The target was Elongator complex protein 6 from Caenorhabditis.

Target sequence: MIKILKGQEDVFNGLVVCEELGNASSLPMVLHFLSVASTSNQKVTIITSKYTETNYKLVCSKAGIRWVPSQINFLEVLQPFGSFDVDVKQMMDDLIEKISGHGASVILFDDASLFEQLGAKPVDVVIFLHKIYSHLKKSIAESSVLFAPFSICSTASTLLQTRCRVFVQMTPVGHGFGKDASSKAVFTIRSQSGPTTKKGILLSGERTINGSWVSVE

Starting minibinder sequence: KIMLGVRAIRYLIRKLRRRSGPAARTTLEVTQAFLAMFKDYPGADENPDARQVYAEVERAEAEYRRRQ

Co-folded model of the target and the binder:
Amino acid sequence: MIKILKGQEDVFNGLVVCEELGNASSLPMVLHFLSVASTSNQKVTIITSKYTETNYKLVCSKAGIRWVPSQINFLEVLQPFGSFDVDVKQMMDDLIEKISGHGASVILFDDASLFEQLGAKPVDVVIFLHKIYSHLKKSIAESSVLFAPFSICSTASTLLQTRCRVFVQMTPVGHGFGKDASSKAVFTIRSQSGPTTKKGILLSGERTINGSWVSVE
Amino acid sequence: KIMLGVRAIRYLIRKLRRRSGPAARTTLEVTQAFLAMFKDYPGADENPDARQVYAEVERAEAEYRRRQ
Repeated sequence: MIKILKGQEDVFNGLVVCEELGNASSLPMVLHFLSVASTSNQKVTIITSKYTETNYKLVCSKAGIRWVPSQINFLEVLQPFGSFDVDVKQMMDDLIEKISGHGASVILFDDASLFEQLGAKPVDVVIFLHKIYSHLKKSIAESSVLFAPFSICSTASTLLQTRCRVFVQMTPVGHGFGKDASSKAVFTIRSQSGPTTKKGILLSGERTINGSWVSVE
Repeated sequence: KIMLGVRAIRYLIRKLRRRSGPAARTTLEVTQAFLAMFKDYPGADENPDARQVYAEVERAEAEYRRRQ
């Protein structure tokens, strides 16, 4: 259960772009969106550069998030059999086709920086994400979100920073030992009155992810 | 082409280096499975970047084992 994001569904209704600085992890955000989607019986598409669903099931189990297989379209990008001749643009086009048929209202990447690292031009990644966003099922009653975390500083994430509903910058909390899942997050939230900034610490336990807001403005 | 496979393996190595615990183990297993498929792809043995990436995986695996 993620307290920091509870009651913020209208803020996280749209394109959410995230940058992971250092070894910080966007996993708390992914788990939050999965938790909300599970509770709301929303269809989810997960685009992963990991090849196994088992890891996500385990992490969800430890976080107390119900895994609903009938509502989850799990797309493993780097588990091809047969060919390495397909270029990254064709891979991205194939992903759009697989997404367009599912009708998800929640679309989660585990790492959107993959495509530039495989050779995609930044502008093509921006176009790709906007095309995916156009297939996002939207509803007045429920939040609809496309979450795109970037594990590296990228031109695509920079181009998207002023065009997304929410931009999240994740930094590690300065301990050094890997069981601590806490991360510092800076949220830039766009509205009609202009951008506002919120800062928080996302605390993660074995079965819960909690956070607090530290307002700067 | 073959360079997509090289870039994919290098990406996986970067992810492996940033992870710990079960996530790192999963990433290593995925990397090893991907490398096995890549080695069987026609023309991989002739590509100098492919040969270099074999050594990069070996080094990354050694680093992972030291962390355990």

All structures and binding outcomes described here were computed rather than measured.

The first step, Y41N in a loop of the binder, had a negative predicted effect. The tyrosine had rested against the target's F84 and hydrogen-bonded to its D85, whereas the asparagine variant could not be placed reliably on the target. A short amide is probably a poor substitute for a ring beside a phenylalanine. The starting sequence remained the working design.

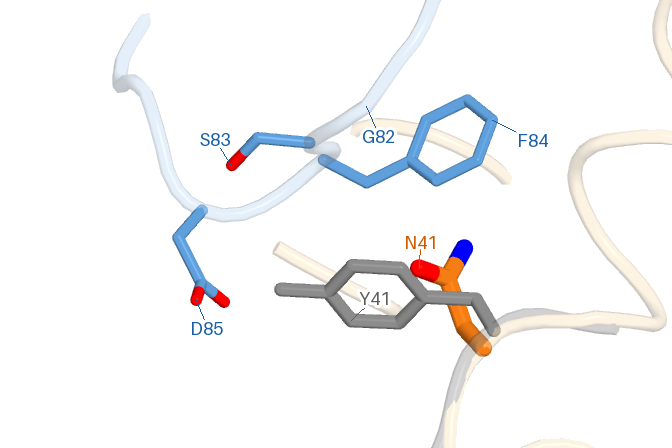
Y41N is overlaid on the earlier design's pose, with the old side chain in gray, the new one in orange and target residues G82, S83, F84 and D85 in blue. In every panel, a dashed line is a polar contact in that particular model; the text counts only contacts that most of the models share.

With F38L, in helix 2, the binder was predicted to bind much more tightly. Leucine lay against the target's F84 just as phenylalanine had, so the differences appeared elsewhere. The binder's R7 reached target G119, and its K15 and R19 hydrogen-bonded to the backbone of target S49 and K50, respectively. Binder R19 also escaped a close approach to the like charge of K50, while binder R18 lost its bond to the backbone of target S151. The smaller hydrophobic side chain may have let the whole binder settle more comfortably. F38L was carried forward.

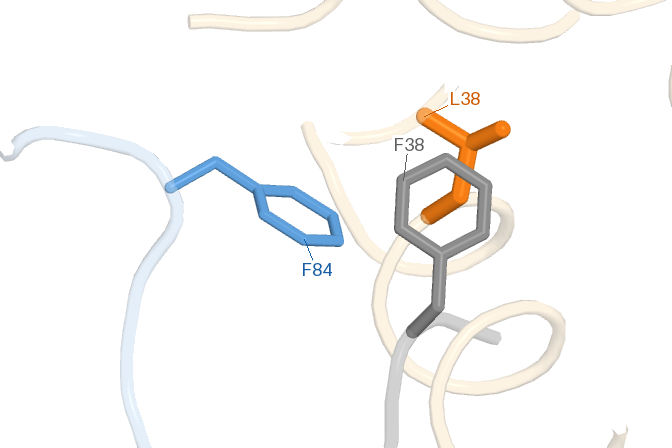
F38L is shown beside the target's F84.

G5F, in helix 1, was computed to be strongly unfavorable. The glycine had only grazed the target's F84, and with phenylalanine in its place no dependable model of the complex emerged. A light contact need not mean spare room, and the bulky ring probably crowded either the target or the binder's own fold. Glycine was retained.

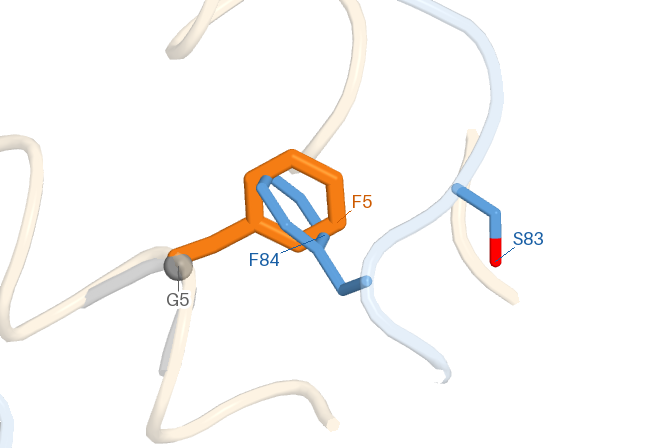
G5F is overlaid on the earlier design's pose, near target residues S83 and F84.

Predicted binding was essentially unchanged by K1R, at the binder's N-terminus. The lysine had made a backbone-to-backbone hydrogen bond with target F84. Arginine instead lay along the target's F84 and V86 and bonded to the backbone of its D85. This exchange of contacts brought no evident advantage, and the mutation was not kept.

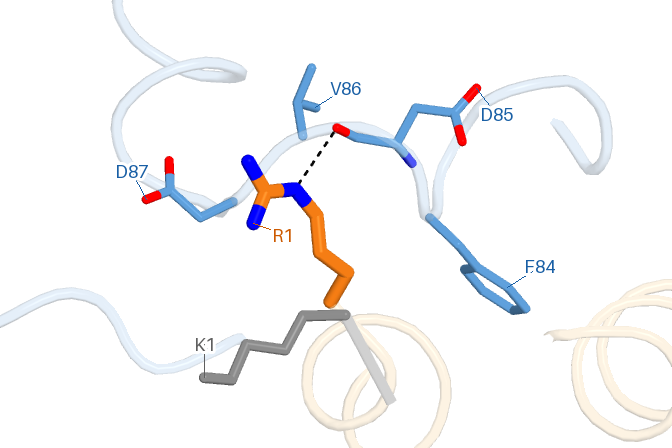
K1R is shown with target residues F84, D85, V86 and D87.

The predicted effect of V30R, in helix 2, was positive. Valine had scarcely reached the target's P80, whereas arginine extended to a salt bridge with its E76. Meanwhile, binder K15 traded its bond to the backbone of target S49 for a salt bridge with target D111 and a hydrogen bond to target S151, and binder R19 settled against target K50. A larger polar side chain seemed to suit a position from which valine could do little, although the benefit could not be assigned to any one contact. V30R joined the working design.

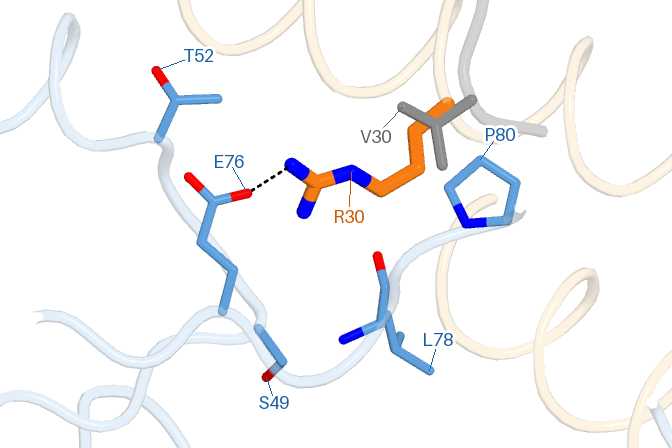
V30R is shown among target residues S49, T52, E76, L78 and P80.

The L38K variant was predicted to bind far more weakly. Where leucine had met the target's F84, lysine found no lasting partner. The binder shifted, losing the contact of its R7 with target G119 and the hydrogen bonds from its R14 and Y41 to target Q117 and D85. Burying a charge beside a nonpolar ring is generally costly, which may explain why the disturbance spread across the interface. Leucine stayed.

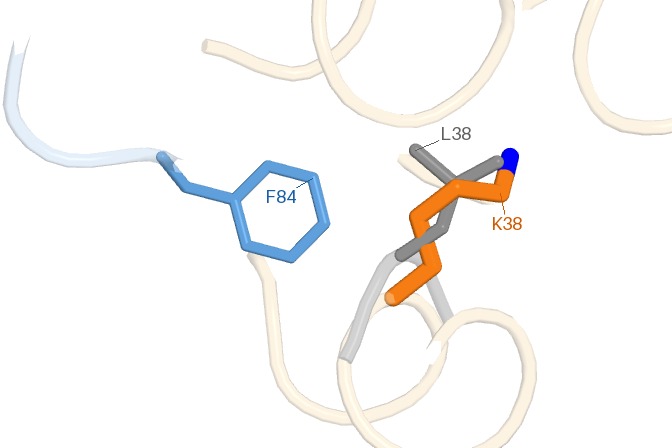
L38K is shown next to the target's F84.

A23S, in helix 2, was computed to be neutral. Alanine and serine both sat against the target's Y51, and binder R18 regained a hydrogen bond to the backbone of target S151. The site apparently accepted a small side chain with or without a hydroxyl. The working design kept alanine.

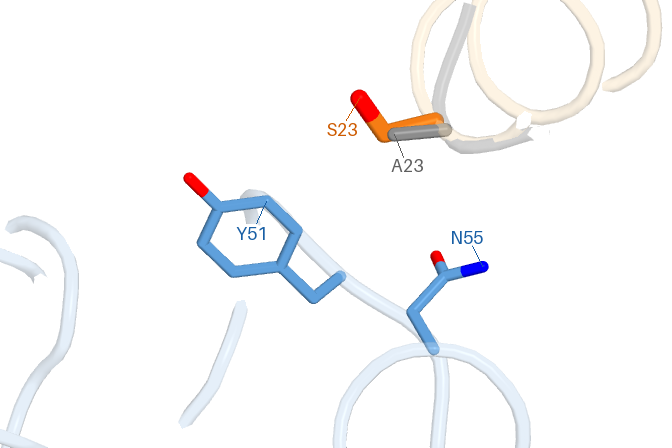
A23S is shown with target residues Y51 and N55.

One turn along the same helix, T26S made no appreciable difference to predicted binding. Threonine had leaned on the target's T52, while serine, lacking the methyl group, hydrogen-bonded to its N55. Binder R30 also exchanged its salt bridge with target E76 for a bond to the backbone of target S49, suggesting that this bridge was replaceable. The mutation was set aside.

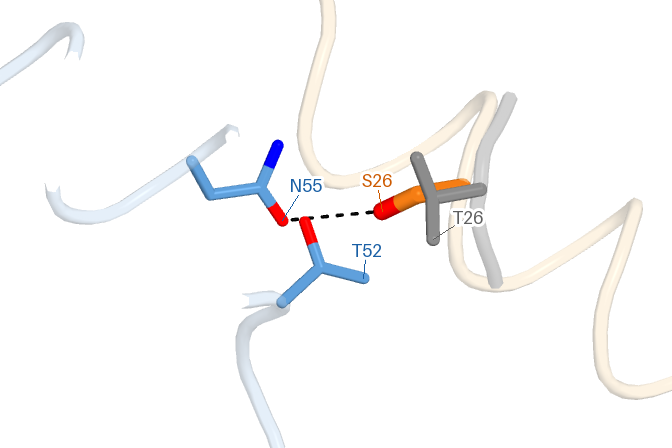
T26S is shown with target residues T52 and N55.

The next step, K1S+R19Q, altered two loop positions and was computed to be favorable. In the working design, K1 had by then only brushed the target's F84 and D85. Serine made a backbone-to-backbone hydrogen bond with F84, and the binder's L4 came against that residue too. At position 19, glutamine preserved arginine's hydrogen bond to the backbone of target K50 but no longer pressed against the lysine. Removing a positive charge near K50 may have helped, as may the closer seating of the N-terminus, but neither mutation was tested alone. Both were carried forward.

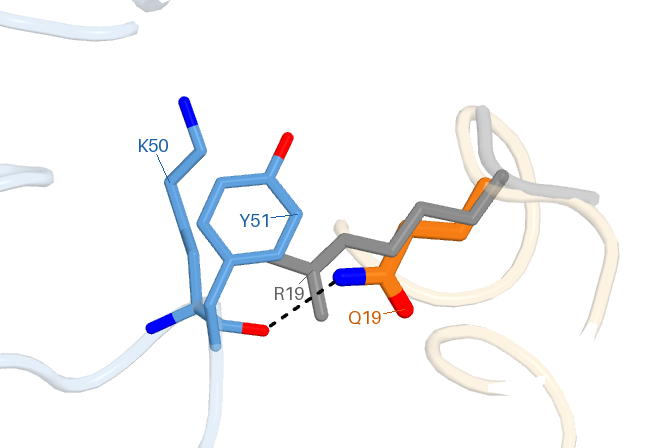
R19Q is shown beside target residues K50 and Y51.

R7P, in helix 1, had a negative predicted effect. Arginine had covered the target's L118 and G119, and proline reached only L118. Elsewhere, binder L4 gained contact with target S83, and binder R30 lost a hydrogen bond to the backbone of target L78. Besides being short, proline lacks the amide hydrogen on which a helix depends, so it may have strained this segment. Arginine was retained.

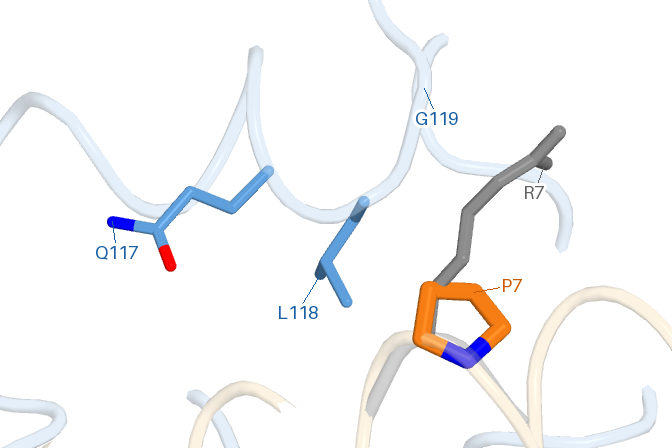
R7P is shown with target residues Q117, L118 and G119.

With K15Q, farther along helix 1, the binder was predicted to bind more tightly. Glutamine stayed against the target's K50 but gave up lysine's salt bridge with target D111 and hydrogen bond to target S151. Binder P22 came to rest on target L58, and binder R30 left target E76 and the backbone of L78 for the backbone of S49. Binder R18 moved near the like charge of K50. These mixed changes did not readily explain the gain, though a neutral side chain may be easier to hold against a lysine than another lysine is. K15Q entered the working design.

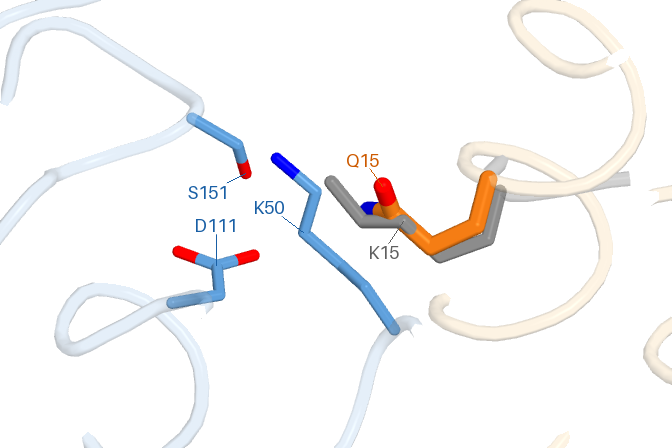
K15Q is shown among target residues K50, D111 and S151.

R30H left predicted binding about where it was. Arginine's hydrogen bond to the backbone of target S49 gave way to contact between histidine and target P80. Binder M37 moved off P80 and touched target S83, while binder P22 parted from target L58. Position 30 thus seemed to need enough reach to engage the target more than it needed arginine itself. The working design kept R30.

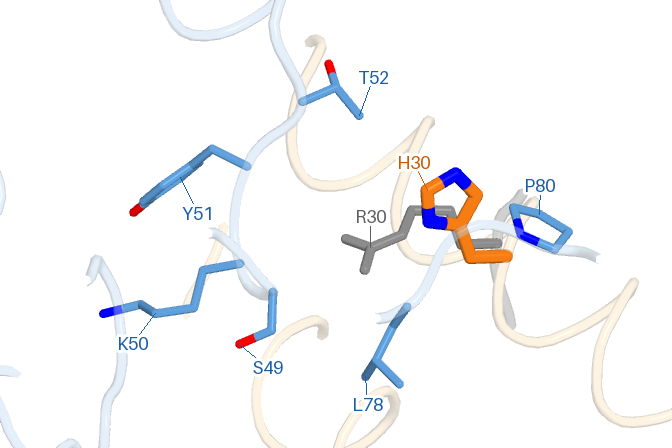
R30H is shown with target residues S49, K50, Y51, T52, L78 and P80.

T26S, repeated on the updated working design, was again computed to be neutral. Contact with target T52 was once more replaced by a hydrogen bond to target N55, and this time binder R30 gained a bond to the backbone of target K50. The two small hydroxyl-bearing residues appeared interchangeable, and threonine remained.

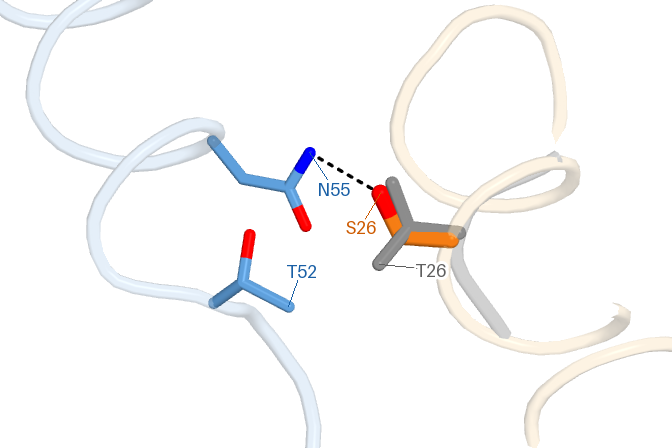
T26S is shown beside the target's T52 and N55.

The predicted effect of Y41H was negligible. Histidine preserved the contact with target F84 without tyrosine's hydrogen bond to target D85. Taken with the asparagine variant, which was made on an earlier sequence, this suggested that a ring against F84 mattered more than the hydrogen bond. Tyrosine was kept.

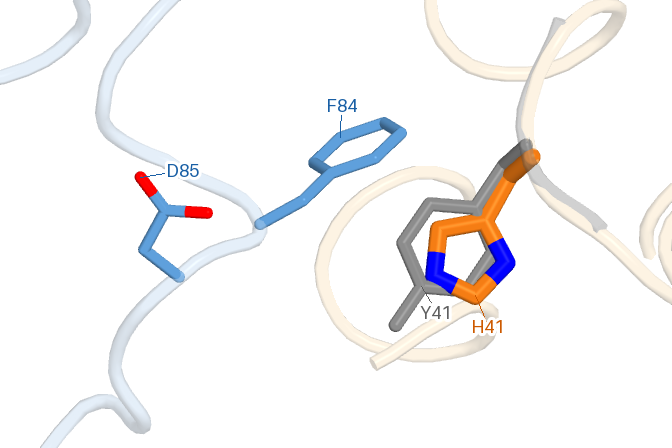
Y41H is shown with target residues F84 and D85.

The L4Y variant, altered in helix 1, was predicted to bind about as tightly as the working design. Leucine had touched the target's F84 and L118, and tyrosine extended to its V86, V88 and M91 as well. Binder R30 also bonded to the backbone of target L78, and binder M37 reached target S83. The contacts did not reveal why this broader footprint brought no gain, and the mutation was not adopted.

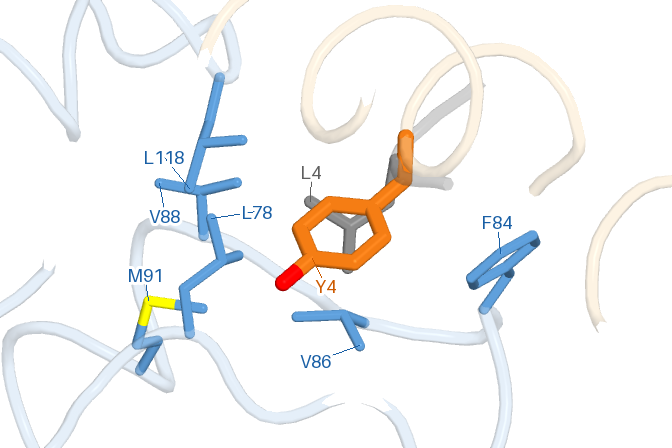
L4Y is shown among target residues L78, F84, V86, V88, M91 and L118.

The best design overall carried K1S+K15Q+R19Q+V30R+F38L. It was predicted to bind much more tightly than the starting sequence, and its interface was modelled with confidence.

Final minibinder sequence: SIMLGVRAIRYLIRQLRRQSGPAARTTLERTQAFLAMLKDYPGADENPDARQVYAEVERAEAEYRRRQ

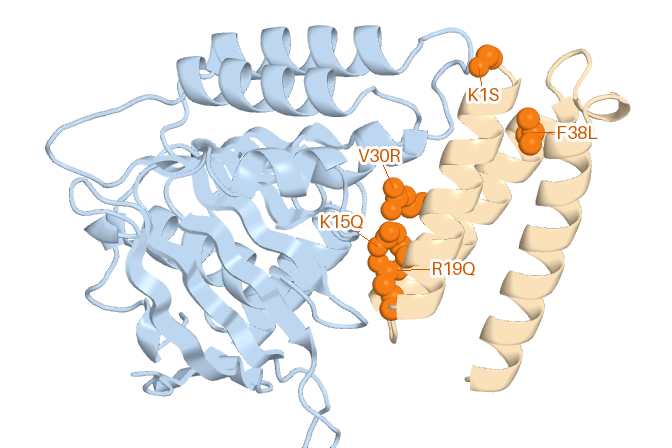
The whole final complex is shown with the target in pale blue, the binder in pale orange and the side chains that differ from the start as orange spheres.

The predictions favored a binder that covered the target's loop from L78 to F84 with nonpolar and aromatic side chains. The binder's L4, F34, M37, L38 and Y41 gathered around target F84, while its L12 and A33 met target L78 and P80. Leucine was much preferred to phenylalanine or lysine at binder position 38. Position 41 was served by either ring tried, and position 4 by leucine or tyrosine. On helix 1, binder R7 lay over target L118 and G119, binder Y11 hydrogen-bonded to target S49 and D111, and binder R14 to target Q117. Positions 11, 12, 14, 33, 34 and 37 were never varied, so their roles rested on modelled contacts alone.

Near the target's K50, the predictions favored neutral polar residues on the binder: glutamine at 15, and glutamine at 19 when paired with serine at 1. Binder position 30 was best served by a side chain with more reach than valine, either arginine or histidine, while 23 and 26 tolerated exchanges among small residues. The changes to avoid in the binder were, above all, a bulky ring at 5 and a positive charge at 38, followed by proline at 7 and a short amide at 41.